# Substitutions in a nanobody against a UrcA family protein

The surface covered by this nanobody, on a UrcA family protein from Caulobacteraceae, consisted of several β-strands and their adjoining loops. It presented phenylalanine, valine, leucine and methionine side chains alongside polar and charged ones. All structures and binding outcomes here came from computer prediction, and none from experiment.

Target sequence: MKTLSILAVSLLACAGASFAQTRAAFSVEALVANAPAYVSSRYAQSELPSGLIAELTAAGFECQHSATGSECTRSREASPVCFDVVRVDITAESVSADQNRLCMGAEE

Starting nanobody sequence: QVQLQESGGGSVQAGGSLTLSCAASGYGFIILVMGWFRQAPGKENEGVAAIKIADGSTTYADSVKGRFTISRDNAKDTVYLRMNSLKPEDTAIYYCASIVRDFVLKKVVLYWGQGTQVTVSS

Here is the predicted structure of the unmutated complex.
Amino acid sequence: MKTLSILAVSLLACAGASFAQTRAAFSVEALVANAPAYVSSRYAQSELPSGLIAELTAAGFECQHSATGSECTRSREASPVCFDVVRVDITAESVSADQNRLCMGAEE
Amino acid sequence: QVQLQESGGGSVQAGGSLTLSCAASGYGFIILVMGWFRQAPGKENEGVAAIKIADGSTTYADSVKGRFTISRDNAKDTVYLRMNSLKPEDTAIYYCASIVRDFVLKKVVLYWGQGTQVTVSS
């Protein structure tokens, strides 16, 4: 494999990324549905975890960082006194996500 | 673990006012939302009011809008429910509730207290 071929592919990818190859919008739904698959398909290894954390923050998550990883949470009002809470846990080895609806007084 | 302690319940005449308080204590959590729900005899639990701790935004059930106000302490693990223009239909046990990020359980969880009785007589 030749260095020139790699550089040419990189240049074409950069040019394409400005229009046709712009990364699809970040999807909290897709992340919650299957976090490992979504993360592995969306991010290069060198982009993790900072690229994911940046996109979570832009989507309204608040993140707490520790030596073992990051926990990011977003709460949105779903209806009066009910909240959709998404939690994303990021470690060196994995990413997981879930969403729960929690209501003042409702049983689930 | 979080512990929630309500106070301020009691009996009042219709049209009166009461203020409930709820103090959260413990460790190993971050509080996301605090609020109140109530249960009248023979009825389902009804959410009353909630406040997001980070930004102070509030929500209310339609049955209490304009009469009840939820607020928080600046030191911040206490919320208040000021109840004005009370009606007999507001008679219930009022529970403080909190949605927290629990670092021990590694979950987002709803906790609630023991409840405080509010009785509104006609």

Residues are numbered sequentially along each chain, without an antibody numbering scheme. At the start, the binder's V33, A50 and I99, one from each of its CDR loops, gathered around the target's F83 and M104. Binder V108 lay against target V85 and R87, while framework residues F37 and N45 met the target loop containing G105. Each mutant was built on the running best and compared with it.

## K52I

K52I raised predicted affinity and became the running best. The CDR2 lysine had lain against target S75 and F83, hydrogen bonding to the S75 backbone. Isoleucine gave up that bond but kept both neighbors and added target R76, while binder T59 gained a hydrogen bond to target E77. A branched hydrocarbon probably suited the aromatic F83 better than a charge that is costly to take out of water.

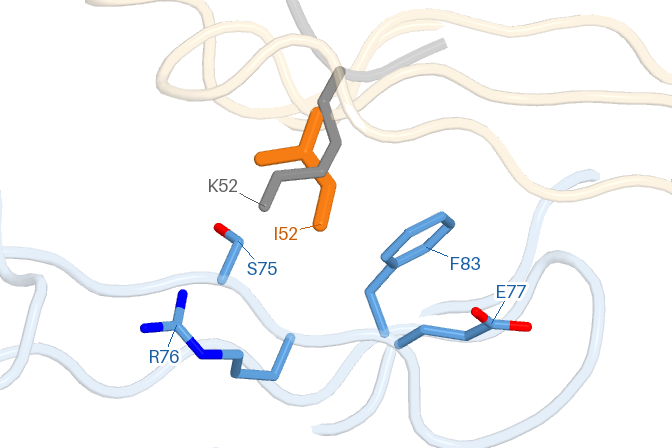
K52I near target S75, R76, E77 and F83, with the old side chain gray, the new one orange and target residues blue. Dashes in these pictures mark polar contacts in a single prediction; the discussion ignores those that don't recur across predictions.

## I52L + R101K

I52L + R101K caused a large predicted loss. The complex could not be modelled reliably, so the new contacts were unknown. In CDR3, R101 had formed salt bridges with target E71 and D89, though close to the like charge of target R87. Both substitutions preserved chemical class while changing shape, and either could have been responsible.

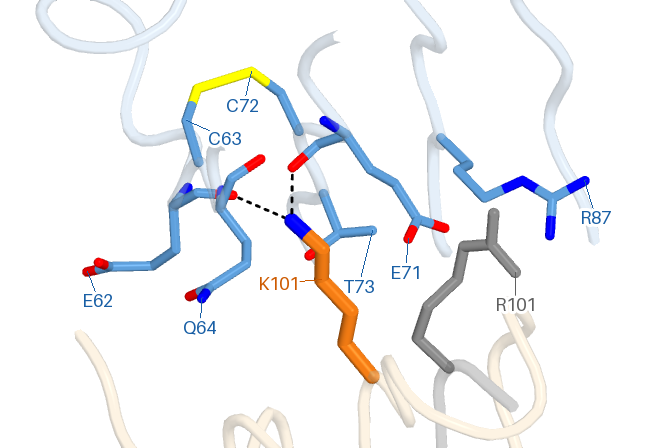
R101K with target E71, T73 and R87 among the surrounding residues.

## G35L + A54T + I99W + R101L

The calculation strongly disfavored G35L + A54T + I99W + R101L, and gave no dependable binding position. Binder G35 and I99 had both been near target M104, so larger side chains may have crowded that spot. The mutant also enlarged A54 beside target E62 and removed the charge of R101, leaving the cause unresolved.

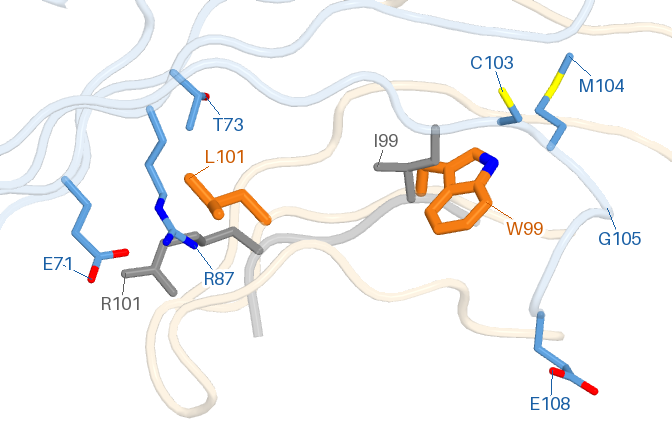
R101L and I99W with target residues including E71, T73, R87 and M104.

## T58E + R101N

T58E + R101N was predicted to bind more tightly and was carried forward. Asparagine replaced the arginine's salt bridges with hydrogen bonds to target E71 and R87, and touched T73. A neutral amide may have helped by removing repulsion with R87. CDR2 position 58 made no lasting contact before or after, though its contribution was not tested separately.

Elsewhere, binder N45 traded its hydrogen bond with target G105 for a backbone pairing with target A106. Binder A97 reached target M104 and binder F103 reached target Q64, while T59 lost its hydrogen bonds.

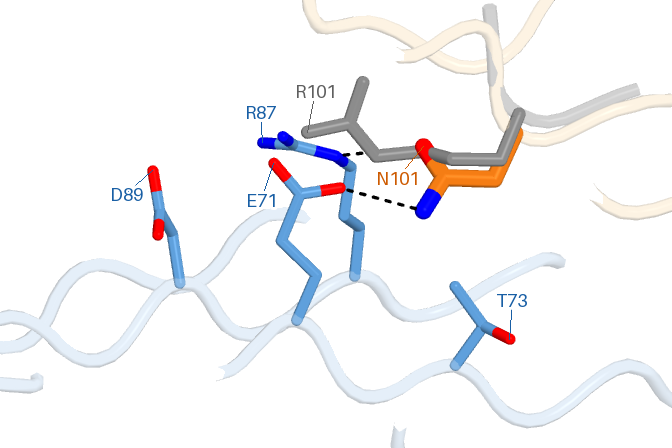
R101N among target E71, T73, R87 and D89.

## A54S + F103L

A54S + F103L left predicted affinity essentially unchanged and was not kept. Serine in CDR2 touched target E62 as alanine had. Leucine in CDR3 retained the phenylalanine's contact with target E71 but lost Q64, suggesting that an aromatic ring was dispensable there.

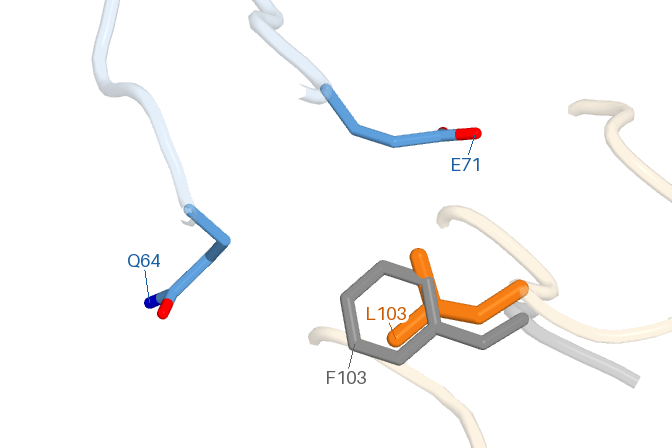
F103L beside target Q64 and E71.

## V33T + I99L + K107R + L110A

Predicted affinity fell sharply with V33T + I99L + K107R + L110A. Binder positions 33, 99 and 110 all lost contact with target M104, although the first two still met F83. Position 107 only grazed target R87 with either side chain, and binder V108 slipped off R87. Uncovering the hydrophobic methionine was a plausible shared cause.

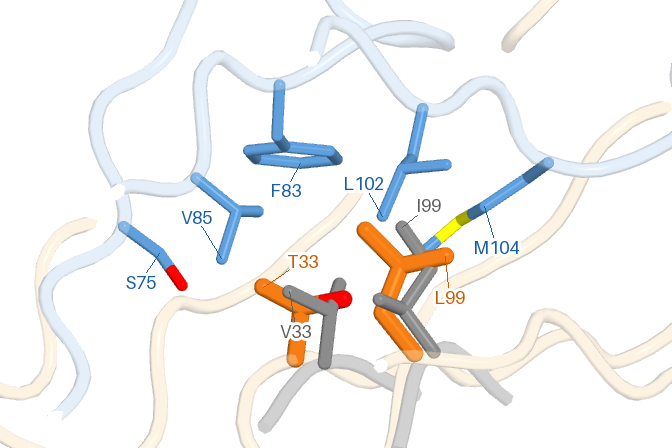
I99L and V33T near target F83, V85, L102 and M104.

## L32H + V108G

L32H + V108G was a far poorer predicted binder, with no trustworthy model of the complex. L32 in CDR1 had rested on target T73, and V108 in CDR3 had covered target V85, R87 and L102. Histidine added polarity, while glycine removed a side chain and probably loosened the loop. Either could have undermined the fit across these strands.

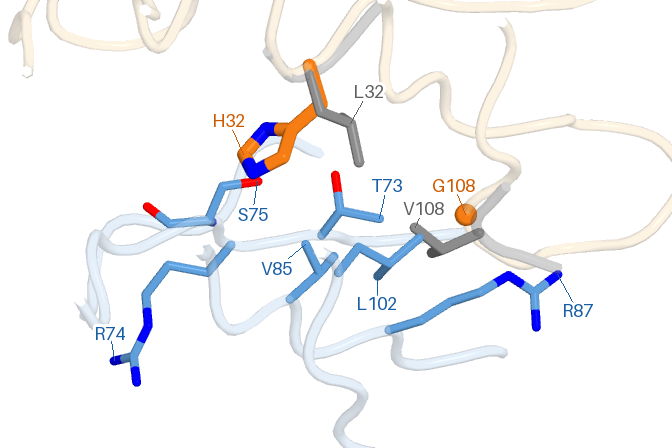
V108G and L32H laid onto the earlier design's pose, near target T73, V85, R87 and L102.

## L32A + K106D

A large predicted loss followed L32A + K106D, and the binder's placement became uncertain. Alanine shortened the side chain that had reached target T73. K106 in CDR3 had only brushed target R87, and although aspartate might seem a natural partner for arginine, the acidic target residues E71 and D89 may have repelled it.

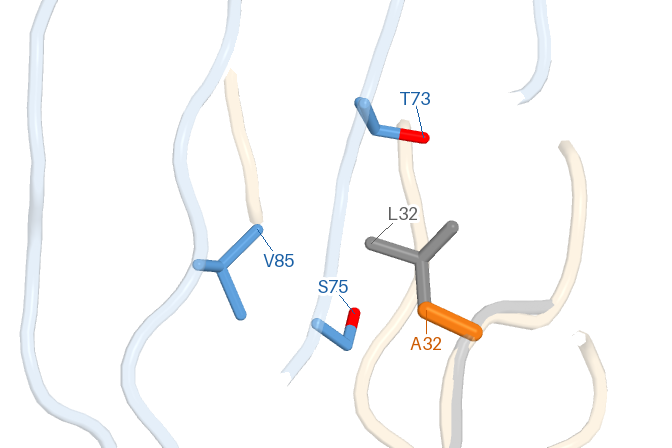
L32A laid onto the earlier design's pose, beside target T73, S75 and V85.

## G35Q + A54G + T59V + L110P

G35Q + A54G + T59V + L110P was predicted to bind much more weakly. Binder Q35 reached target F83, V59 exchanged F83 for P80 while keeping E77, and G54 nearly lost target E62. P110 still touched target M104, but binder V33 no longer did, and the N45 backbone pairing disappeared. New contacts formed elsewhere, suggesting that the binder had shifted to accommodate the glutamine or the rigid proline.

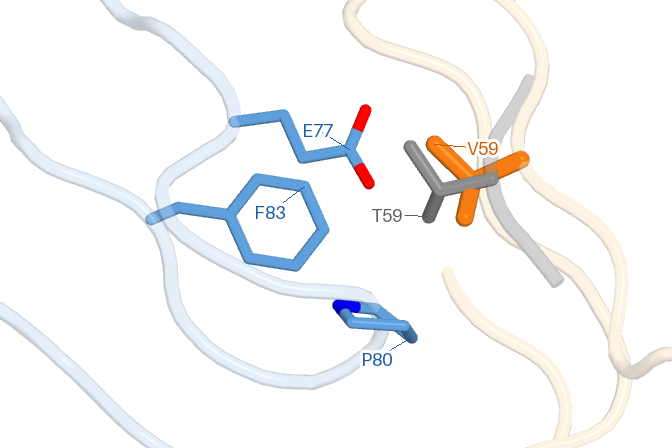
T59V with target E77, P80 and F83.

## A54V + T59I + F103Y + L110G

A54V + T59I + F103Y + L110G lowered predicted affinity greatly. Binder V54 stayed against target E62, and I59 added target P80 to its contacts. However, Y103 left target Q64 and scarcely reached E71, while G110 lost target M104. Binder I52 also lost target R76, and the N45 pairing broke. Extra hydrocarbon in CDR2 apparently could not offset the contacts lost elsewhere.

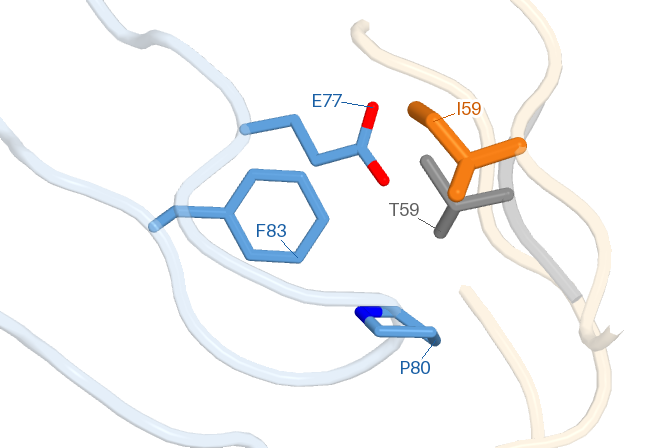
T59I beside target E77, P80 and F83.

## V33A + I52E

V33A + I52E was heavily disfavored by the calculation. Alanine kept target F83 but lost M104. Glutamate hydrogen bonded to target S75, yet lost R76 and put a charge beside F83 and near the acidic E77. Binder L32 and A54 also came away from target T73 and E62. As with the original lysine, a hydrogen bond at position 52 may have been poor compensation for burying a charge.

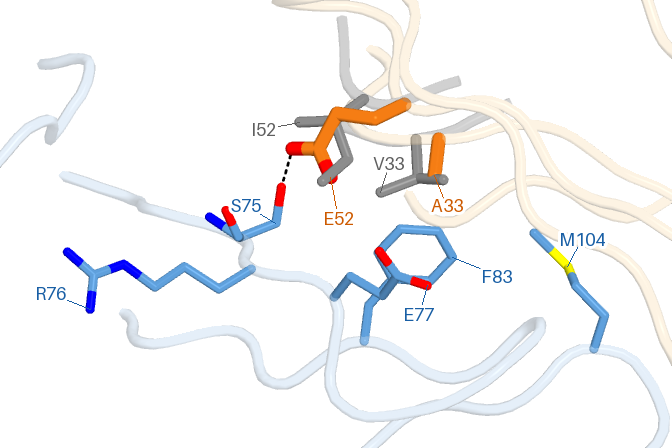
I52E and V33A with target S75, R76, E77, F83 and M104.

## A97V + K106Y

Predicted affinity fell with A97V + K106Y. In CDR3, Y106 gained a hydrogen bond to target R87 through its backbone, which did not involve the aromatic ring. V97 touched target M104 as alanine had, but binder V33 and I99 both lost that methionine. The bulkier valine may have displaced them, outweighing new contacts with target V85 and L102.

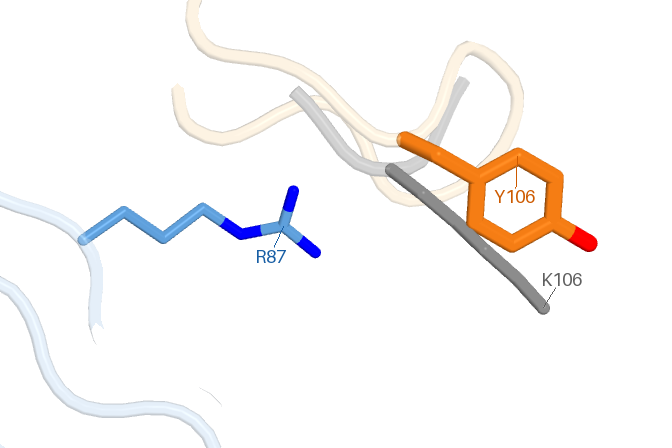
K106Y next to target R87.

## G35K + I99F

G35K + I99F produced a steep predicted loss, with no reliable arrangement of the two proteins. I99 had fitted against target F83, L102 and M104, and G35 had just skimmed M104. A rigid ring and a long charged side chain were probably hard to accommodate together on this hydrophobic patch.

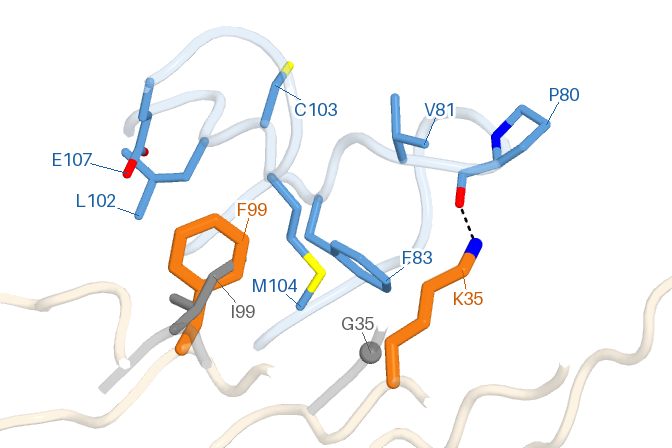
I99F and G35K near target residues including F83, L102 and M104.

## I30F + G35K + A50E + T59S

I30F + G35K + A50E + T59S was a much weaker predicted binder whose position could not be settled. Binder G35 had been near target M104 and A50 against F83, so the mutant introduced charges at small, nonpolar sites. It also enlarged I30 beside target Q64 and trimmed T59 beside E77 and F83, so no single substitution could be blamed.

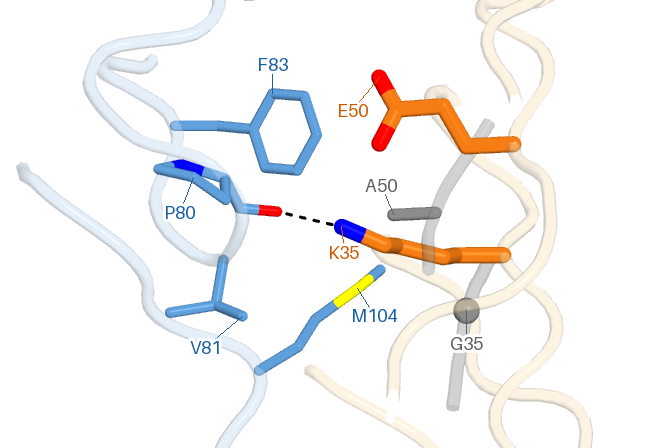
G35K and A50E with target P80, V81, F83 and M104.

## V33I + A50G + F103L + V108D

Predicted affinity dropped steeply for V33I + A50G + F103L + V108D, and no credible complex emerged. Binder V33 and A50 had both met target F83, and one grew while the other shrank. V108D placed a charge where valine had covered target V85 and L102. These were likelier causes than F103L, which had been tolerated alongside A54S.

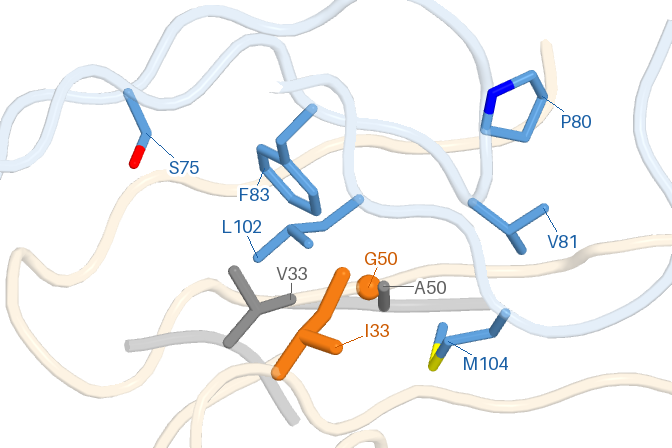
V33I and A50G near target F83, L102 and M104.

## I30H + I52M + T59W + V109A

The calculation weighed heavily against I30H + I52M + T59W + V109A. Binder H30 added target E62, M52 exchanged target S75 for E77, and W59 hydrogen bonded to E77 while moving from F83 onto P80 and V81. Position 109 remained marginal. Binder N101 lost its bond to target E71 and the N45 pairing broke, so the bulkier CDR2 may have pushed the binder out of place.

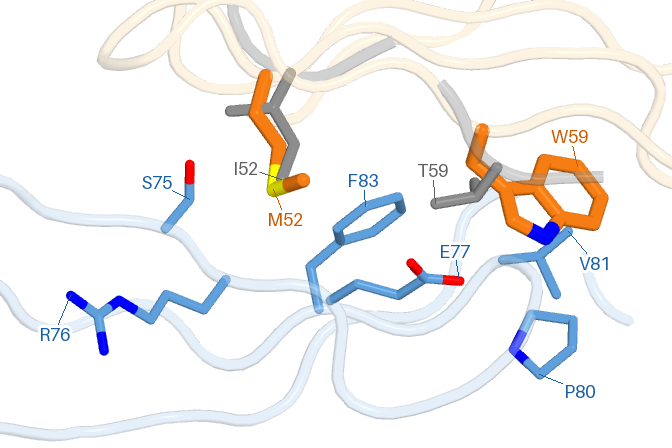
I52M and T59W with target S75, R76, E77, P80, V81 and F83.

## V109L

V109L made no appreciable difference to predicted affinity and was not retained. Both side chains made only glancing contact with target L102. Unlike its CDR3 neighbor V108, this position seemed too peripheral for added hydrocarbon to matter.

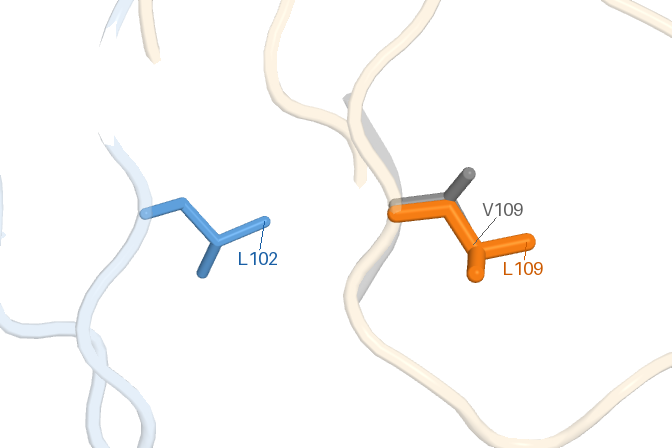
V109L beside target L102.

## I30V + S57K + N101L + F103L

I30V + S57K + N101L + F103L gave a predicted gain and became the running best. In CDR2, K57 formed a salt bridge with target E77, where serine had made no persistent contact. L101 gave up the asparagine's hydrogen bonds and lay against target T73 and R87. The smaller V30 and L103 both kept target Q64, and binder K106 met target E71 as position 103 left it. Binder N45 returned to target G105, and A97 lost target M104.

The new charge pair and the nonpolar fit at position 101 were plausible contributors, though neither was isolated. Leucine's presence here also suggested that the earlier loss with R101L owed more to its companion substitutions.

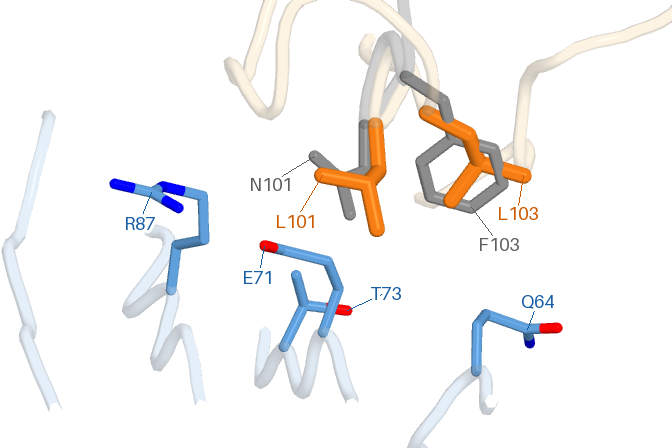
N101L and F103L with target Q64, E71, T73 and R87.

## L32P + G35S + L103I + V108N

L32P + G35S + L103I + V108N was predicted to bind far more weakly, and its contacts could not be established. Proline, replacing the leucine on target T73, may have distorted CDR1, while asparagine put a polar group at the site facing target V85 and L102. The milder changes at binder positions 35 and 103, near target M104 and Q64, could not be judged separately.

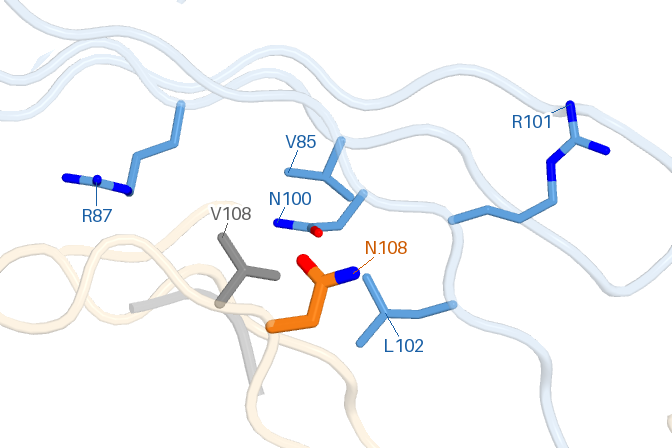
V108N laid onto the earlier design's pose, near target V85, R87 and L102.

## What the predictions favor on this target

The best design overall carried I30V + K52I + S57K + T58E + R101L + F103L. It was predicted to bind far more tightly than the starting nanobody, with a confidently modelled interface.

Final nanobody sequence: QVQLQESGGGSVQAGGSLTLSCAASGYGFVILVMGWFRQAPGKENEGVAAIIIADGKETYADSVKGRFTISRDNAKDTVYLRMNSLKPEDTAIYYCASIVLDLVLKKVVLYWGQGTQVTVSS

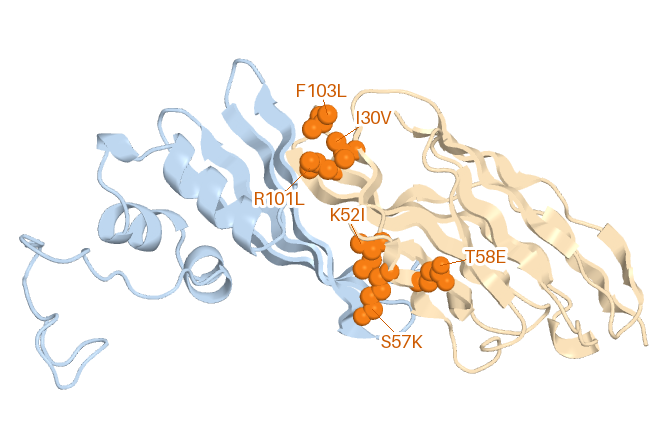
The final complex, with the target pale blue, the binder pale orange and side chains that differ from the start as orange spheres.

The predictions favored close, nonpolar coverage of target F83, V85, L102 and M104, supplied by binder V33, A50, I52, I99 and V108 with framework F37. They also favored keeping L32 against target T73, L110 in CDR3 and glycine at position 35. Every mutant that altered L32, V33, G35, A50, I99, V108 or L110 was strongly disfavored, though always with other substitutions present. Only isoleucine at position 52 was shown to give a predicted gain by itself.

Around that core, the favored designs had uncharged asparagine or leucine at binder position 101, facing target T73 and R87. The best also had modest aliphatic side chains at positions 30 and 103 against target Q64, and salt bridges from binder K57 and K106 to target E77 and D89. On these predictions, charges belong beside complementary partners at the edge of the hydrophobic patch. The changes to avoid are added charge or bulk within that patch, and trimming the side chains that cover target M104.